# Shaping a minibinder against FadA

A phenylalanine sits among the greasy and acidic side chains of a helix in FadA, an adhesion protein from Fusobacterium. That surface is part of the site for the 89-residue minibinder followed here. All structures and binding outcomes below are computed predictions, not measurements.

The FadA target: MKKVLVVLFATLLVSQVYASQDITAEFQDLDAQYQQLVNEENARFEEEKVNCQLAEQKIVQLNEAIATVKEKIANASIERENRYFKDDFDALTKKYKEYLGKLEQSLAVNEGIVSDFQKISAVRGNQN

The starting binder: MSEEEKEELKELLDKIFPRLIRKAKDIFVLAAIAKIYGDKEALKELKKILKRVKKILKKIMKFMGGKPDEEKVEEFEEEFEEVKEILED

Predicted starting complex, target first:
Amino acid sequence: MKKVLVVLFATLLVSQVYASQDITAEFQDLDAQYQQLVNEENARFEEEKVNCQLAEQKIVQLNEAIATVKEKIANASIERENRYFKDDFDALTKKYKEYLGKLEQSLAVNEGIVSDFQKISAVRGNQN
Amino acid sequence: MSEEEKEELKELLDKIFPRLIRKAKDIFVLAAIAKIYGDKEALKELKKILKRVKKILKKIMKFMGGKPDEEKVEEFEEEFEEVKEILED
């Protein structure tokens, strides 16, 4: 009788202590995981900040290259009308138009990088 | 368990609850960032952590008879459903 009561009482005390330790241990482990996530996001944010700065520089270069290629296309069209080697100017224009398409795709990618970083910066700014 | 031990446990949980809610809010910001990045793997990991937050919140609410701010728990549940929906599509 007395040994059974002591075992039941000790079991109840241990169960309540374990409930408290369980919540505390889970919170401490969660806190460590949370701190790791914050550190990883901070590191990624700094990387994306650099990528955004590089994308902004590339956008300037791409806009300059696009303007140059558009000018060469226009000049090739004029020279075609006044020149003996029309087929050669048509082939050159085709190559310039293909290159222009690649430049415009790269421009869209870099503009997307800047736009996405602006959205992320706004979300993070609301935390401060 | 004595009344003194219950009161000490209640004081400990009262300190944990607001810290847990604040961490949950920060994790939802991380989820919004992961969505903008299109990073589904990050969203899956954040969902796992939010599920752990939910379990801890439920244990606290059960032990304290719903006394920690139930409105903040409801806000957490609503935001967590939004994270799950992002992962569905």

Each variant is made from, and compared with, the best design so far, called the template.

## 1. L20Y

How does L20Y alter the way the binder recognises FadA? Predicted recognition worsens sharply. Leu20, on the binder's first helix, rests against target Phe27, whereas the tyrosine variant has no reliable placement. A larger, hydroxyl-tipped ring may not fit this hydrophobic contact.

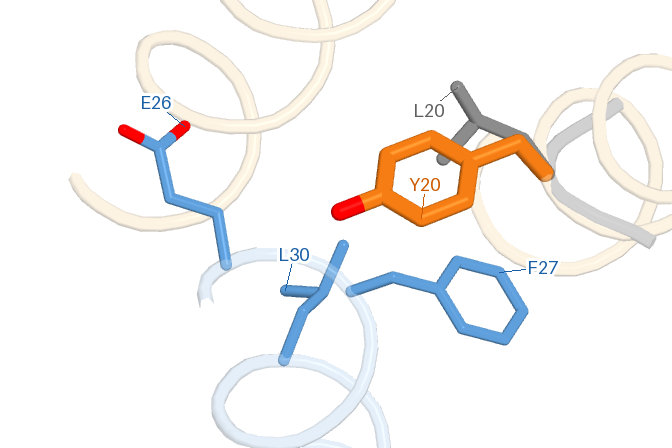
L20Y near target Phe27 and Leu30, with the old side chain gray, the new one orange and target residues blue. Dashes in these pictures mark polar contacts in a single prediction; the text goes by what most predictions agree on, which may be fewer bonds.

## 2. R52F

Is R52F expected to enhance or reduce affinity? It is expected to reduce it greatly. Arg52, on the binder's second helix, forms a salt bridge with target Asp29 and a hydrogen bond to Gln33. Phenylalanine can make neither, and the modelled complex becomes uncertain.

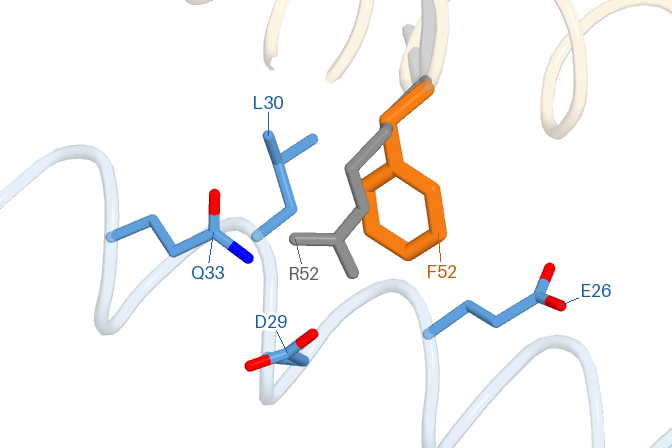
R52F beside target Asp29 and Gln33.

## 3. D26G/I49L

Before D26G/I49L goes on an order sheet, does it hurt binding? No, it is predicted to help. Glycine gives up binder Asp26's hydrogen bond to target Tyr34. Binder Leu49 keeps isoleucine's contact with target Gln33 and trades Leu37 for Leu30 and Tyr34, while the binder's own Leu30 also reaches Tyr34.

Better packing around that ring may be the reason, though neither substitution is tested alone. Both enter the template.

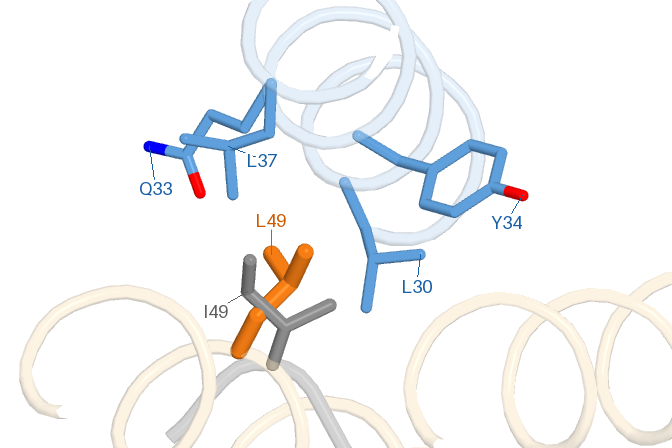
I49L among target Leu30, Gln33, Tyr34 and Leu37.

## 4. Y37R

Would Y37R count as affinity maturation? Yes, predicted affinity improves. Binder Tyr37 lies against target Arg44, Glu48 and Ile120. Arginine keeps those contacts and adds salt bridges to Glu41 and Glu48, which apparently outweigh the like charge of nearby Arg44. Arg37 joins the template.

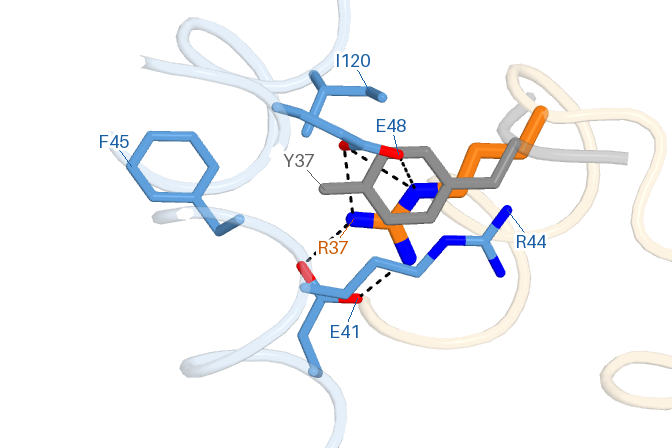
Y37R with target Glu41, Arg44, Glu48 and Ile120.

## 5. I27F/I33H

Does I27F/I33H bind better or worse than the template? Worse, according to the prediction. Binder Phe27 extends isoleucine's contact with target Tyr34 to Leu30 and Leu37. Binder His33 hydrogen-bonds to target Glu41 but loses Ile120 and Arg124, and the second helix sheds some contacts too. Lost hydrophobic packing could be the cost, but either substitution may be responsible.

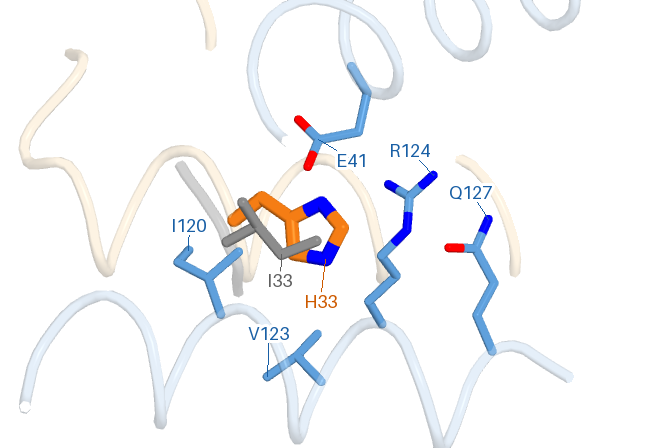
I33H near target Glu41, Ile120, Val123 and Arg124.

## 6. K23Y/R37T

Is the binder worse after K23Y/R37T? Yes, it is predicted to be much worse. Binder Lys23 lies along target Phe27 and Tyr34 and pairs with Asp31, while Arg37 pairs with target Glu41 and Glu48. Both positive charges disappear together, and no dependable arrangement emerges.

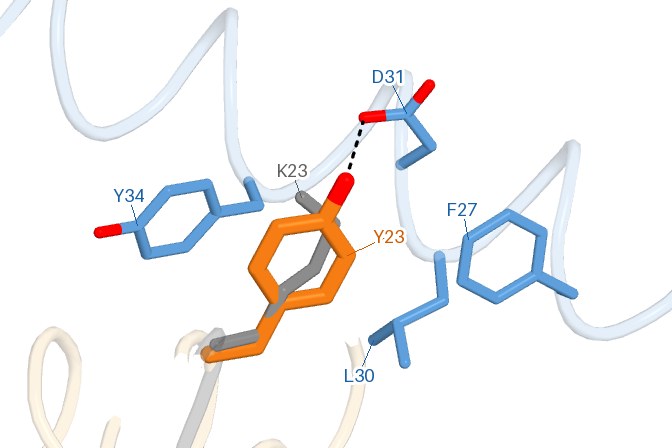
K23Y beside target Phe27, Asp31 and Tyr34.

## 7. K23W/R37D

What does K23W/R37D do to recognition? Predicted recognition falls steeply, leaving the binder's position uncertain. Tryptophan cannot replace lysine's salt bridge to target Asp31, and aspartate would bring a negative charge toward target Glu41 and Glu48. Either could be damaging.

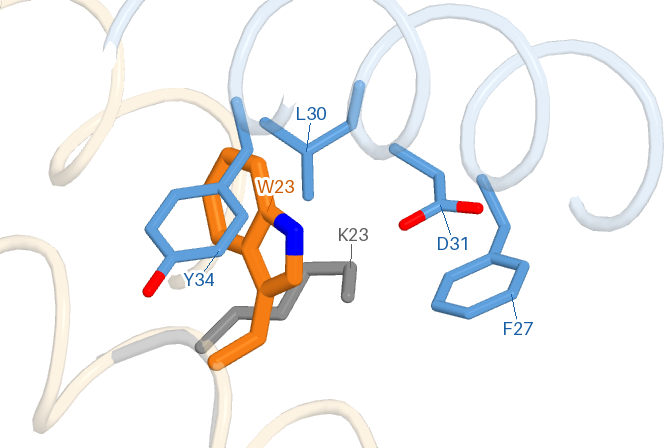
K23W laid onto the earlier design's pose, near target Phe27, Asp31 and Tyr34.

## 8. I36L/I56E

Should we expect I36L/I56E to raise or lower affinity? Neither, as the prediction stays about level. Binder Leu36 retains target Lys119 and Ile120 but lets go of Asp116. Binder Glu56 keeps isoleucine's contacts and adds target Ile23, while sitting near the like-charged Glu26. That target glutamate switches partners from binder Lys59 to Arg52, perhaps cushioning the change. The template stands.

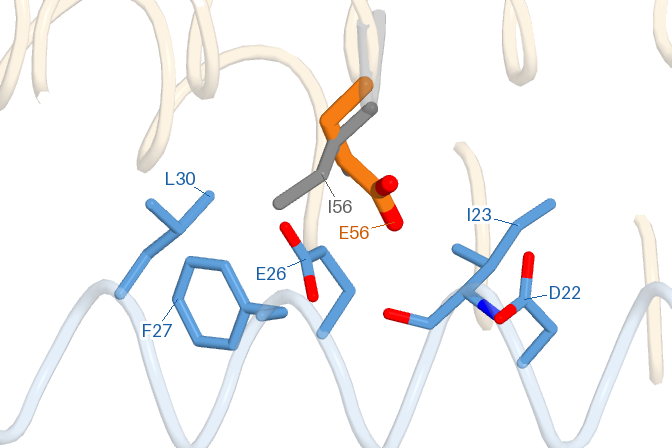
I56E near target Ile23, Glu26 and Leu30.

## 9. E45D/K59P

Would ordering E45D/K59P mean giving up binding? Yes, predicted binding suffers badly, with no trustworthy pose. Binder Glu45 only grazes the target, but Lys59 bridges to target Asp22 and Glu26 and touches Ile23. Proline removes that charge and tends to break helices, making it the likelier, though unproven, culprit.

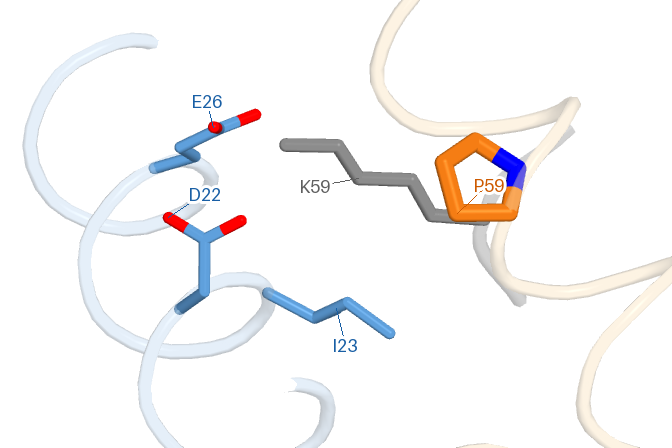
K59P laid onto the earlier design's pose, beside target Asp22, Ile23 and Glu26.

## 10. I33Y/I36K

Is I33Y/I36K an affinity-maturing change? No, it severely erodes predicted affinity. Binder Tyr33 gains a hydrogen bond to target Gln127 but loses Ile120. Binder Lys36 touches Ile120 but loses Asp116 and Lys119. As with His33, a new hydrogen bond accompanies a poorer result, suggesting that this patch prefers aliphatic side chains.

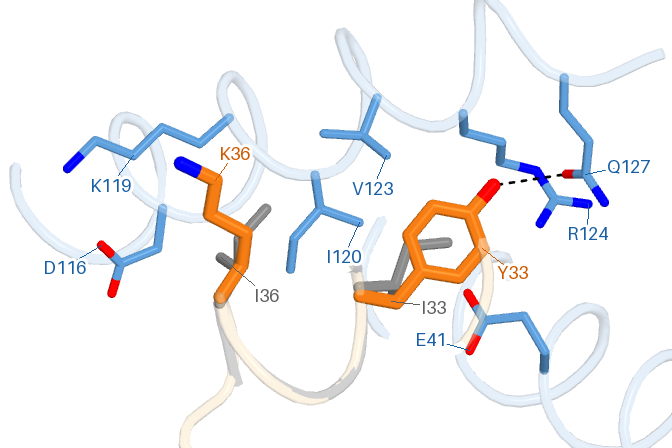
I33Y/I36K facing target Asp116, Lys119, Ile120, Val123 and Gln127.

## 11. V53A

Is V53A a better or worse choice than the template? Its predicted binding is about the same. Binder Val53 leans on target Leu30, which the shorter alanine scarcely reaches. That contact appears dispensable, but with no clear gain, valine stays.

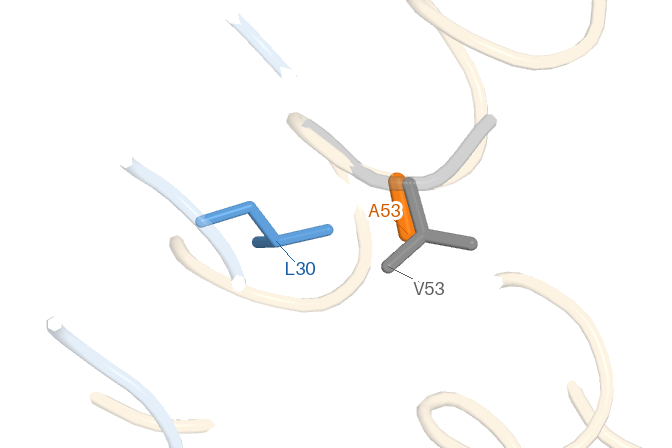
V53A opposite target Leu30.

## 12. E45G/F63Y

Does E45G/F63Y leave a weaker binder? No, modelled binding hardly changes. Glycine drops binder Glu45's marginal contacts, and the ring at binder position 63 shifts from target Gln16 to Ala19 and Ile23. Binder Leu49 also loses target Tyr34. Both substituted positions seem tolerant, and the template is kept.

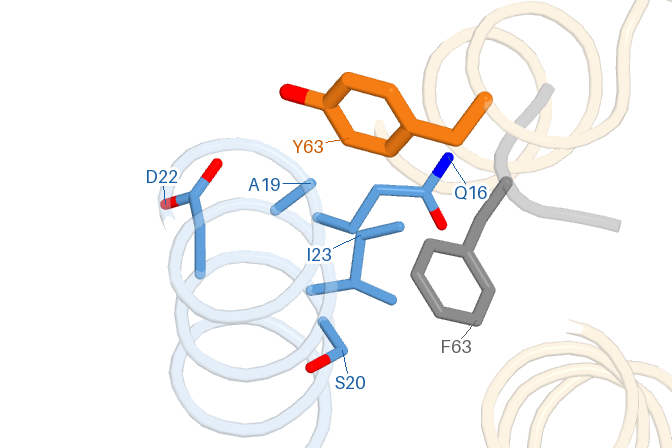
F63Y near target Gln16, Ala19 and Ile23.

## 13. R52Q/I56T

How does recognition respond to R52Q/I56T? It is predicted to be essentially unchanged, so the template remains. Binder Gln52 still touches target Leu30 but loses the Asp29 salt bridge and Gln33 hydrogen bond. Binder Thr56 exchanges isoleucine's packing for a hydrogen bond to target Glu26.

Unless threonine is compensating, R52F's poor showing may owe more to the added ring than to the missing charge.

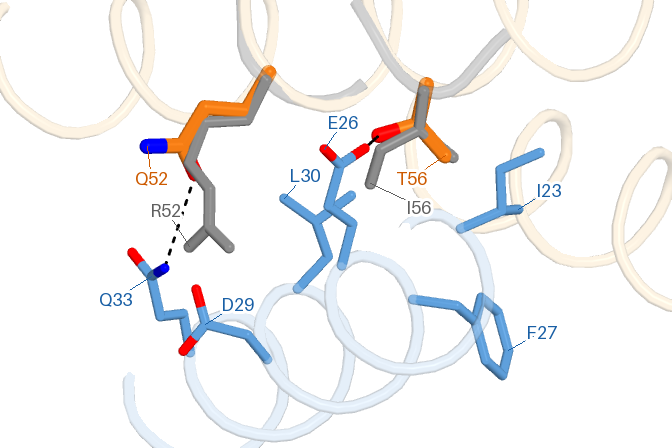
R52Q/I56T with target Glu26, Asp29, Leu30 and Gln33.

## 14. R37V/D39R

Is R37V/D39R likely to enhance or reduce affinity? It is expected to reduce it. Binder Val37 loses both salt bridges and only brushes target Ile120. In the binder's loop, Arg39 picks up target Glu41 but places a like charge beside Arg44, formerly Asp39's partner. The relocated arginine seems an incomplete replacement.

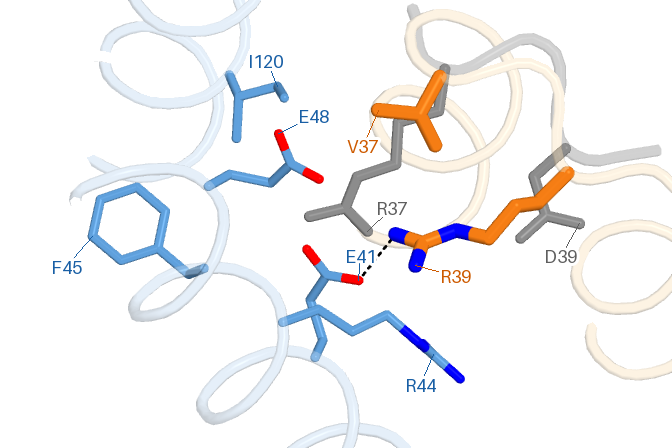
R37V/D39R near target Glu41, Arg44, Glu48 and Ile120.

## 15. R37A

Before ordering R37A, should we expect it to hurt binding? Yes, the predicted loss is large. Alanine keeps none of arginine's salt bridges or packing, and binder Ile33 also slips off target Ile120. This lone substitution shows how much the modelled interface depends on a long side chain here.

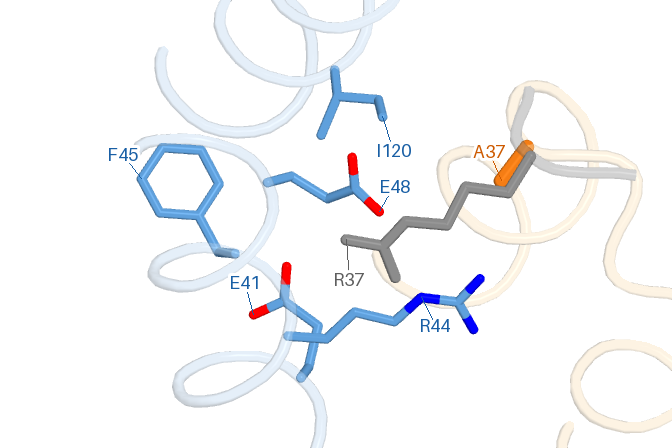
R37A opposite target Glu41, Arg44, Glu48 and Ile120.

## 16. L12H/I27L

Does L12H/I27L mature affinity? Yes, the prediction improves. Binder Leu12 hardly meets target Thr24, whereas histidine hydrogen-bonds to it. Binder Leu27 keeps isoleucine's contact with target Tyr34. Elsewhere, binder Leu9 gains target Val17, and binder Leu49 trades Tyr34 for Leu37. The hydrogen bond is a plausible contributor, but the substitutions are not separated, and both are kept.

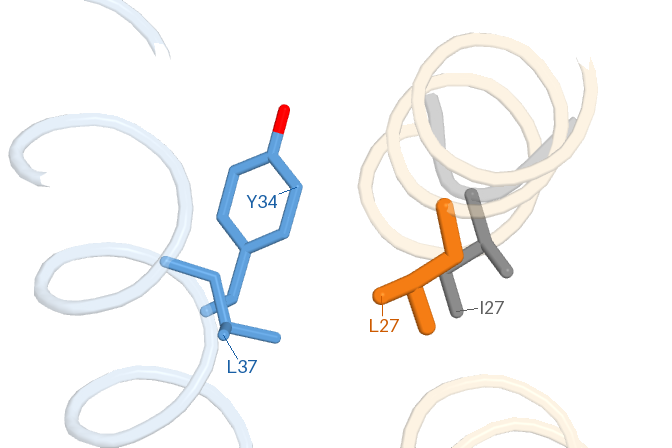
I27L beside target Tyr34 and Leu37.

## What FadA wants from a binder

The best design carries L12H/D26G/I27L/Y37R/I49L. It is predicted to bind far better than the start, with a confidently modelled interface.

Its sequence: MSEEEKEELKEHLDKIFPRLIRKAKGLFVLAAIAKIRGDKEALKELKKLLKRVKKILKKIMKFMGGKPDEEKVEEFEEEFEEVKEILED

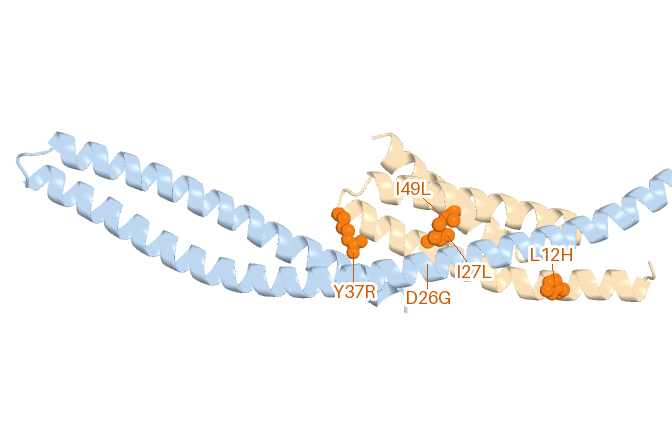
The final complex, with FadA pale blue, the binder pale orange and side chains that differ from the start as orange spheres.

The predictions most clearly favor a long, positive side chain at binder position 37, where arginine reaches target Glu41 and Glu48. They also support keeping Lys23 opposite target Asp31 and Lys59 opposite target Asp22 and Glu26, although those lysines are only changed alongside other residues.

The hydrophobic contacts appear to suit aliphatic side chains: binder Leu20 against target Phe27, binder Ile33 and Ile36 around target Ile120, and binder Leu27 and Leu49 along the target stretch from Leu30 to Leu37. Binder His12, a polar partner for target Thr24, and Gly26 each arrive in a favorable pair. Binder positions 45, 53, 56 and 63 allow some latitude.

The predictions argue against tyrosine at binder position 20, phenylalanine at 52 and short side chains at 37. On evidence from paired substitutions, they also discourage rings at 23 and 33, lysine at 36 and proline at 59.